# Antibody loop replacements against a Tepidimonas ABC transporter protein

The target is an ABC transporter C-terminal domain-containing protein from Tepidimonas sp.

Target sequence: TPSHPATDASAALPTPQRRLGYKERRELEALPGRIEALEAEQRTIEAELGNGTLYGRDPQRAQALAERHAAIEVALMEALERWEALDGWAREESRGSR

Starting antibody Fv, numbered sequentially along each chain: VH: QVQLVQSGAEVKKPGSSVKVSCKASGGSIRGLLISWVRQAPGQGLEWMGWIIPAFGLTNYAQKFQGRVIITADESSNTAYMELNSLKSEDTAVYYCAKQPGLGEFFFLDDEEDDEEIWGQGTMVTVSS VL: DIVLTQTPLSLPVSLGDQASISCRSSQSNPRMQRRTPYHWYLQKPGQSPKLLIYKDDKRASGVPDRFSGSGSGTDFTLKISRVEAEDLGVYFCSQTFGERPITFGAGTKLELK

The predicted pose of the binder on its target:
């Protein structure tokens, strides 16, 4: 049984028939913010790299930013795939409660 | 205009390794993103990974993580893909390709280098 | 894993016909869709693939305007308004994320009846 003591009455959605446990529900709620944070960091990196001058002025920083940008792409892909999986379970849960 | 020329066909035994080269001419590989893609006989295309030679930065498809090593040598203007622990299902044509500026690394997306260019392919046959 | 399903797998045509090839993604998340543009390639026998359409609907340099890409969400279509002999071969769709391909379709062979 999911443990949600502070808000049990307000969180009394129909018990999912199956897959969305407490930990997964918390994850689903957090993913949009995580994705937005990753996207914002990526845009900042793109702006810093995009004027074309950093590579000549500070190649070590340019390399570190390129590495971070690539890591963010991996993290975003993983987060979006995870969100798709959990969101599919949430949509299944919602349809089943009709 | 950059052209990519790959090394010749190879016949390998299971358990061995292959290293395919991809030499650029008409421009430096330093500013490119080079992808490696394979195609088994009669099958579709399968992305293996890429390298940005300017940074030595690589990214591998999960299926190949641990078996593939992609490198570049700027002095010879050549990228390499090494695939280890070969199995018969690794029989394929292996391509290197310069990607067009399709990604978010727009500092590599020079207007003069914004064409997608594929090497001619390298047939690797793995048989016992 | 994301799967691209191309239909049909074989498309027999006469020269001058219209042709239409479909590519459907198993990825249904709109946030993912906004980040995963589609591309189309033509591979003629004995040749490397060549890019035709990138980022959903943009024609690559030198590609005739009889080729067009369109679609939204999980469904994307390549159309050829009048098939010419040079258009025969196998067509592949792909999706990318950032600078990396994440999947390719199995291909559609455009061939003469």
């Amino acid at each position: 049984t999911p443990s949600h003591p502070a808000t049990d009455a307000s969180a009394a959605l129909p018990t999912p028939q199956r897959r969305l446990g407490y930990k997964e529900r918390r994850e689903l709620e957090a993913l949009p913010g995580r994705i937005e944070a990753l996207e914002a960091e990526q845009r900042t990196i793109e702006a810093e790299l995009g004027n074309g001058t950093l590579y000549g002025r500070d190649p070590q920083r340019a390399q570190a930013l390129a590495e971070r940008h690539a890591a963010i792409e991996v993290a975003l892909m993983e987060a979006l795939e995870r969100w798709e999986a959990l969101d599919g379970w949430a949509r299944e849960e919602s349809r089943g409660s009709r | 205009q950059v052209q990519l020329v790959q090394s010749g066909a190879e016949v390998k035994k299971p358990g061995s390794s292959v290293k395919v080269s991809c030499k650029a001419s008409g421009g430096s590989i330093r500013g490119l993103l080079i992808s490696w893609v394979r195609q088994a006989p009669g099958q579709g295309l399968e992305w293996m990974g890429w390298i940005i030679p300017a940074f030595g930065l690589t990214n591998y498809a999960q299926k190949f993580q641990g078996r593939v090593i992609i490198t570049a040598d700027e002095s010879s203007n050549t990228a390499y893909m090494e695939l280890n622990s070969l199995k018969s299902e690794d029989t394929a044509v292996y391509y290197c390709a310069k990607q067009p500026g399709l990604g978010e690394f727009f500092f590599l997306d020079d207007e003069e280098d914004d064409e997608e260019i594929w090497g001619q392919g390298t047939m690797v046959t793995v048989s016992s | 894993d994301i799967v691209l399903t191309q239909t049909p797998l074989s498309l027999p045509v006469s020269l001058g016909d219209q042709a239409s090839i479909s590519c459907r993604s198993s990825q249904s998340n709109p946030r993912m869709q906004r980040r995963t543009p589609y591309h189309w390639y033509l591979q003629k026998p004995g040749q490397s693939p060549k890019l035709l359409i990138y980022k959903d609907d943009k024609r690559a340099s030198g590609v005739p305007d009889r080729f067009s890409g369109s679609g939204s969400g999980t469904d994307f279509t390549l159309k050829i308004s009048r098939v010419e002999a040079e258009d025969l071969g196998v067509y592949f769709c792909s999706q990318t994320f950032g600078e990396r391909p994440i999947t390719f379709g199995a291909g559609t062979k455009l061939e003469l009846k």

Every structure here is computed, and every outcome comes from comparing predictions rather than measurements.

## The loops along the target's helices

Trial 1 puts serine in place of light Arg31 and tyrosine in place of light Ile102. The variant is dropped, with worse predicted binding. Originally, Arg31 lies against target Trp83 and Ile102 against target Met77. Serine may be too short to cover the tryptophan, but the variant cannot be placed reliably.

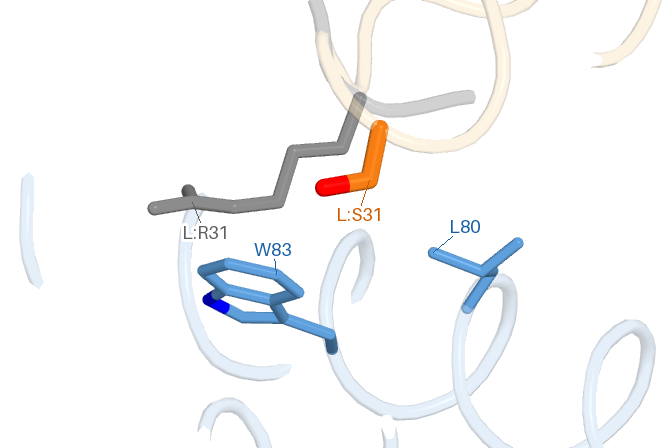
Serine (orange) in place of light Arg31 (gray), with target Leu80 and Trp83 in blue. Only one of the repeated predictions is pictured each time, with dashes for its possible hydrogen bonds; the text goes by what most predictions agree on, which may be fewer bonds.

Carrying isoleucine in place of heavy Leu57 and valine in place of heavy Phe106, trial 2 roughly matches the predicted binding of the parent (the best design so far) and is not kept. Isoleucine preserves leucine's packing against target Ala66 and Glu67. Valine trades a glancing contact with target Leu49 for packing against Glu46.

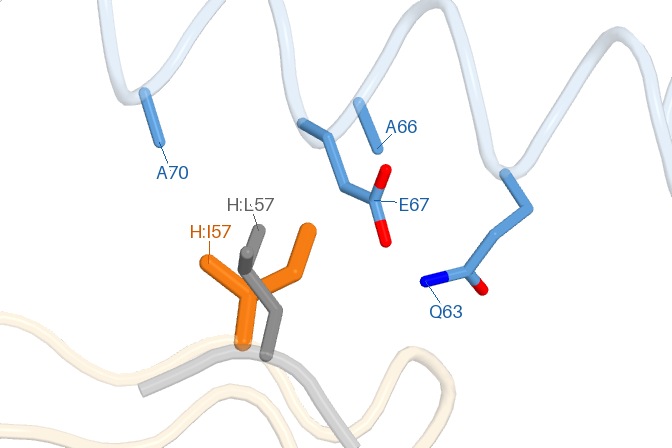
Isoleucine in place of heavy Leu57, near target Ala66 and Glu67.

Trial 3 puts isoleucine in place of heavy Arg30, Trp50 and Ala54 and light Arg100, and predicted affinity declines. In the parent, Arg30 hydrogen-bonds to target Tyr55 and Arg100 rests on target Val74, while the other two only graze the surface. No dependable pose shows which replacement hurts.

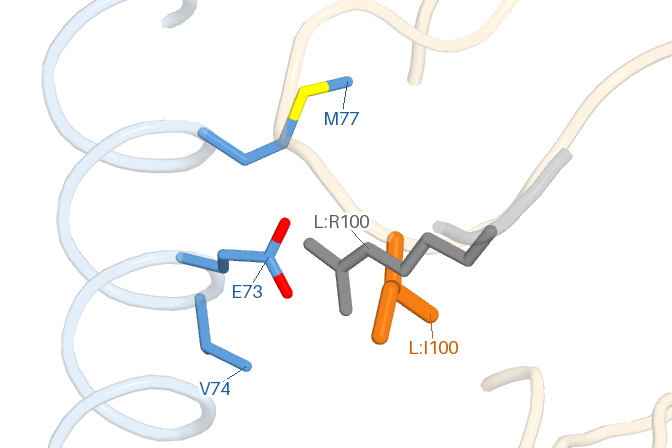
Isoleucine in place of light Arg100, overlaid on the parent's pose near target Val74.

Trial 4 combines valine in place of heavy Arg30, tyrosine in place of both heavy Phe55 and light Phe97, and leucine in place of light Met32. The set is predicted to harm binding. Phe55 normally contacts target Tyr55, Gln63 and Ala66, while Phe97 and Met32 share target Met77 and Leu80. Burying new hydroxyls could be costly, though the pose is uncertain.

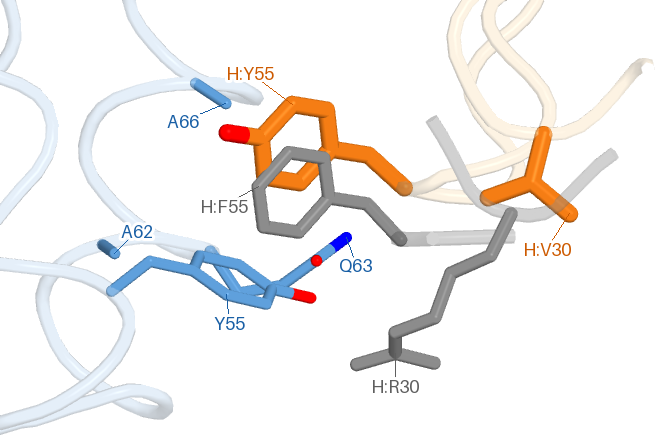
Tyrosine in place of heavy Phe55 and valine in place of heavy Arg30, near target Tyr55 and Gln63.

With lysine in place of heavy Phe55 and tyrosine in place of heavy Phe105, predicted engagement fades in trial 5. Lysine may be a poor substitute for a ring against target Tyr55, but Phe105's contact with target His69 could also suffer. The new contacts are unresolved.

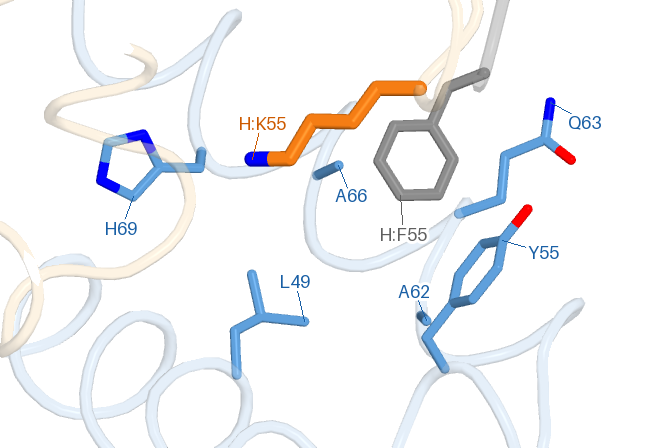
Lysine in place of heavy Phe55, overlaid on the parent's pose near target Tyr55 and Ala66.

## Around target Glu73, Leu80 and His69

Given glycine in place of heavy Asp109 and serine in place of light Glu99, the trial 6 complex is expected to form more readily, and this variant becomes the parent. Ser99 keeps the backbone hydrogen bond to target Glu73 and adds one through its side chain, plausibly also relieving repulsion between glutamates. Heavy position 109 has no stable contact before or after, but nearby Phe107 now meets target Gly50, so either replacement may contribute.

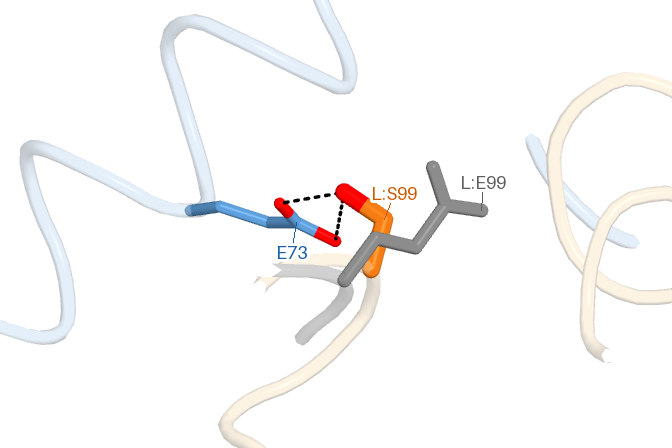
Serine in place of light Glu99, beside target Glu73.

Trial 7 has glutamine in place of heavy Gly109, histidine in place of light Asn29 and Phe97, and valine in place of light Met32. It is dropped, with far worse predicted binding. No trustworthy pose emerges, but polar histidine and short valine may cover the area around target Leu80 less well than Phe97 and Met32.

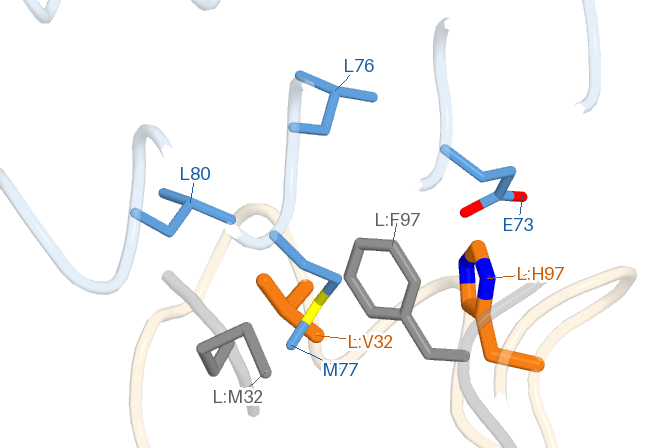
Histidine in place of light Phe97 and valine in place of light Met32, near target Leu76, Met77 and Leu80.

Trial 8 carries asparagine in place of heavy Arg30, phenylalanine in place of heavy Leu108, arginine in place of light Met32 and glutamate in place of light Pro37. The modelled interaction is stronger, and all four stay. Arg32 retains packing against target Leu80 and adds a salt bridge to Glu81, suggesting that a long, positively tipped side chain suits this spot. Phe108 contacts target Tyr55 as leucine does, Asn30 gives up its hold on that tyrosine, and Glu37 finds no steady partner.

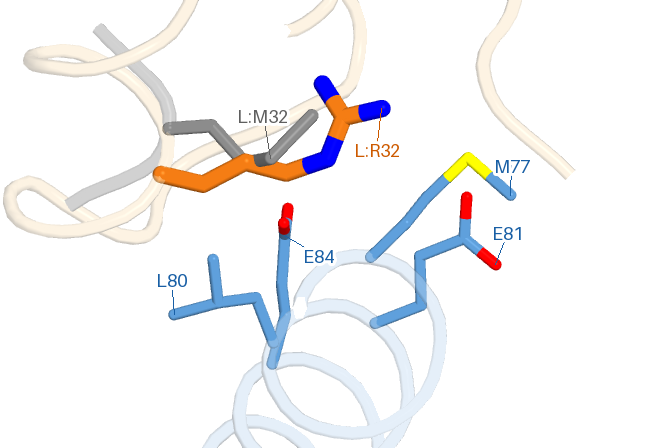
Arginine in place of light Met32, near target Leu80, Glu81 and Glu84.

Trial 9 puts leucine in place of heavy Gly103 and lysine in place of heavy Phe105. Predicted affinity improves, and both are kept. Leucine reaches target His69, which glycine does not. Position 105 leaves target Glu46 to brush Asn51 and Gly52, while heavy Phe106 picks up Glu46 and a backbone-to-backbone hydrogen bond with Gly52. The gain may reflect a better-seated loop.

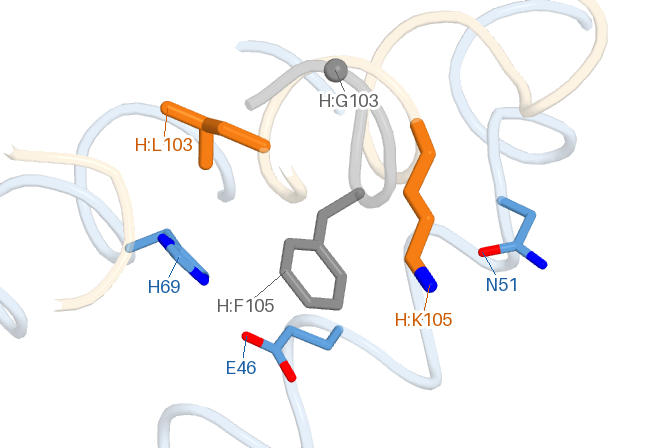
Lysine in place of heavy Phe105 and leucine in place of heavy Gly103, near target Glu46, Asn51 and His69.

## Heavy CDR2 and light CDR3

In trial 10, glutamine in place of heavy Leu57 with histidine in place of light Gln27 is predicted to be neutral, so the parent stays. Gln57 hydrogen-bonds to the backbone of target Ala70 but leaves Ala66 and Glu67, and His27 loses target Glu84. Heavy Phe55 also shifts from target Tyr55 and Gln63 toward Glu67 and Ala70. Gains and losses seem to cancel.

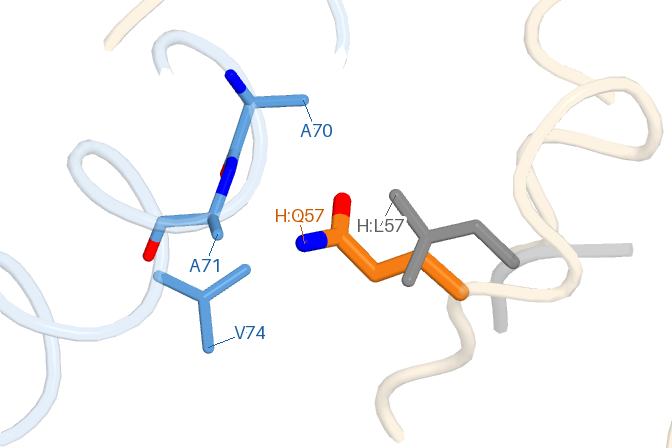
Glutamine in place of heavy Leu57, with the parent overlaid on the new pose near target Ala70.

With arginine in place of both heavy Phe55 and light Phe97, predicted engagement fades sharply in trial 11. Both rings occupy largely nonpolar patches, around target Tyr55 and Leu76 respectively. Charge is probably unwelcome in one or both, although no reliable pose confirms this.

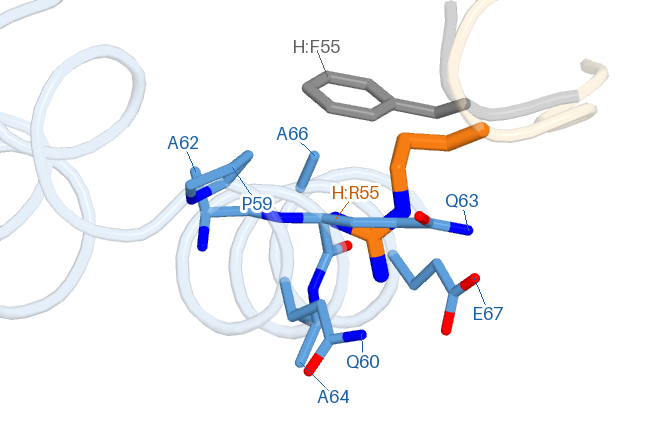
Arginine in place of heavy Phe55, overlaid on the parent's pose near target Ala62, Gln63 and Ala66.

With only leucine in place of light Phe97, the trial 12 complex is expected to form far less readily. Leucine holds target Met77 and Leu80 but misses Leu76, and light Gln27 and Asn29 lose contacts around target Glu84 and Trp89. Apparently this patch needs reach as well as hydrophobicity.

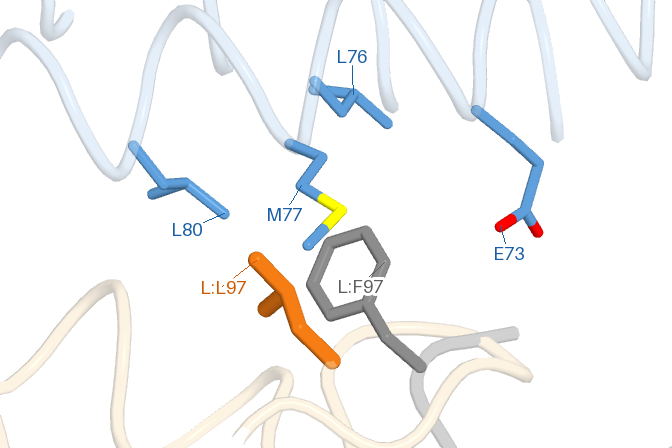
Leucine in place of light Phe97, near target Leu76, Met77 and Leu80.

Trial 13 repeats leucine in place of light Phe97 and adds tyrosine in place of light Gly98. There is no predicted gain or loss against the parent, which stays. Whereas glycine only skims target Glu73, Tyr98 covers target Leu76 and Leu80 and hydrogen-bonds to Glu39. Comparison with trial 12 shows that tyrosine offsets the leucine penalty, probably by returning a ring to this patch.

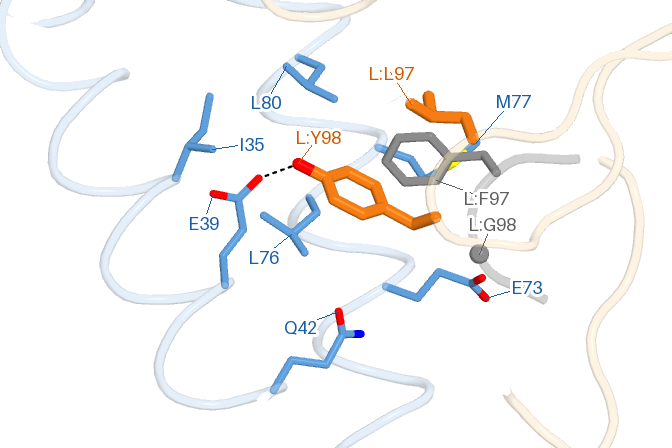
Leucine in place of light Phe97 and tyrosine in place of light Gly98, near target Glu39, Leu76 and Leu80.

## The CDR3 loops at target Leu49 and Met77

Trial 14's heavy chain carries isoleucine in place of Leu103, aspartate in place of Phe106, methionine in place of Phe107 and tyrosine in place of Phe108. The modelled interaction is far weaker. In the parent, this stretch covers target Glu46, Leu49, Tyr55, Ala66 and His69. Aspartate may repel Glu46, but the geometry is uncertain and no replacement can be singled out.

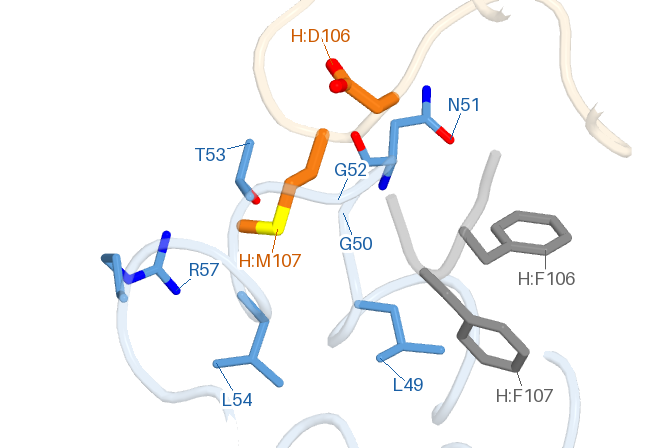
Methionine in place of heavy Phe107 and aspartate in place of heavy Phe106, overlaid on the parent's pose near target Leu49 and Gly52.

Trial 15 puts leucine in place of heavy Phe106. Predicted affinity improves, making this the parent. Leucine keeps target Glu46, Leu49 and the backbone bond to Gly52, and takes over His69 from heavy Leu103. Heavy Lys105 settles against target Asn51, and light Arg31 gains a salt bridge to target Glu36. The smaller, branched side chain may fit more snugly.

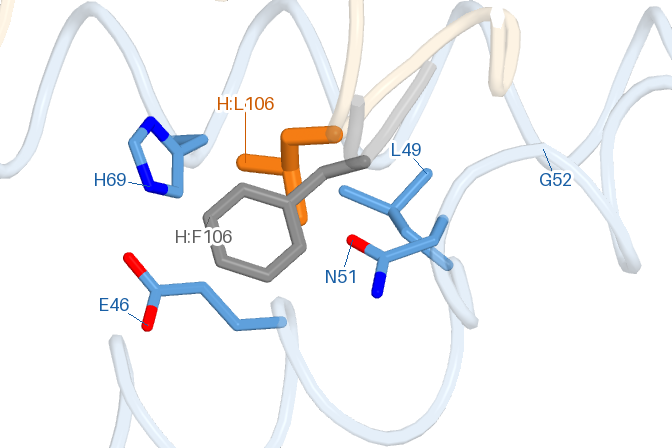
Leucine in place of heavy Phe106, near target Glu46, Leu49, Gly52 and His69.

In trial 16, valine in place of light Arg100 is predicted to be neutral and is not kept. Both residues lean on target Met77, so the charge seems dispensable. Polar bonds to target Glu84 and Glu36 disappear elsewhere without a clear cost.

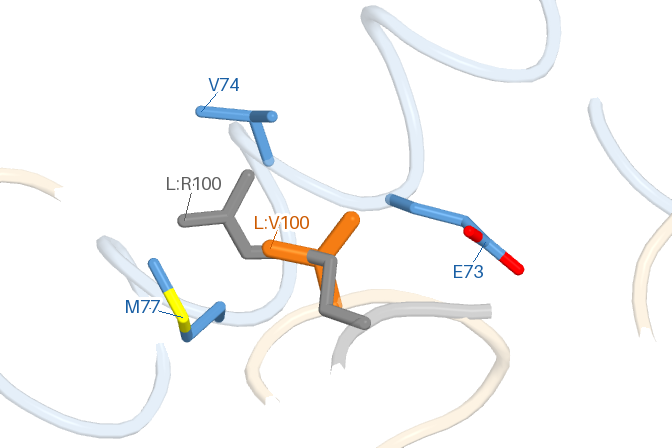
Valine in place of light Arg100, near target Val74 and Met77.

## The whole interface

The best design comes from trial 15 and also carries the replacements of trials 6, 8 and 9. Its predicted binding is far better than the starting design's, with moderate confidence in the interface.

Final sequence: VH: QVQLVQSGAEVKKPGSSVKVSCKASGGSINGLLISWVRQAPGQGLEWMGWIIPAFGLTNYAQKFQGRVIITADESSNTAYMELNSLKSEDTAVYYCAKQPGLLEKLFFGDEEDDEEIWGQGTMVTVSS VL: DIVLTQTPLSLPVSLGDQASISCRSSQSNPRRQRRTEYHWYLQKPGQSPKLLIYKDDKRASGVPDRFSGSGSGTDFTLKISRVEAEDLGVYFCSQTFGSRPITFGAGTKLELK

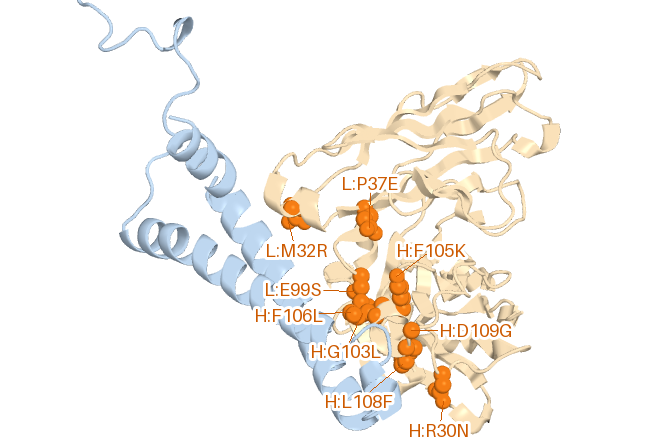
The final complex, with the target pale blue, the binder pale orange and side chains changed from the start as orange spheres.

On the light chain, the predictions favor an aromatic ring over target Leu76 and Leu80, supplied by Phe97 or, about equally well, by Tyr98 beside Leu97. Around it, the favored design meets target glutamates with hydrogen-bond donors and positive charges: Ser99 at Glu73, Arg31 at Glu36 and Glu39, and Asn29 and Arg32 at Glu84.

On the heavy chain, they favor leucine at 106, with its backbone bonded to target Gly52, and hydrophobic cover of target Leu49, Tyr55 and Ala66 by Phe55, Leu57, Phe107 and Phe108. Heavy 57 and light 100 appear to tolerate some change.

The predictions argue most clearly against shrinking light Phe97 without compensation. Charges at heavy 55, heavy 106 or light 97 also look best avoided, though that evidence comes only from combined replacements.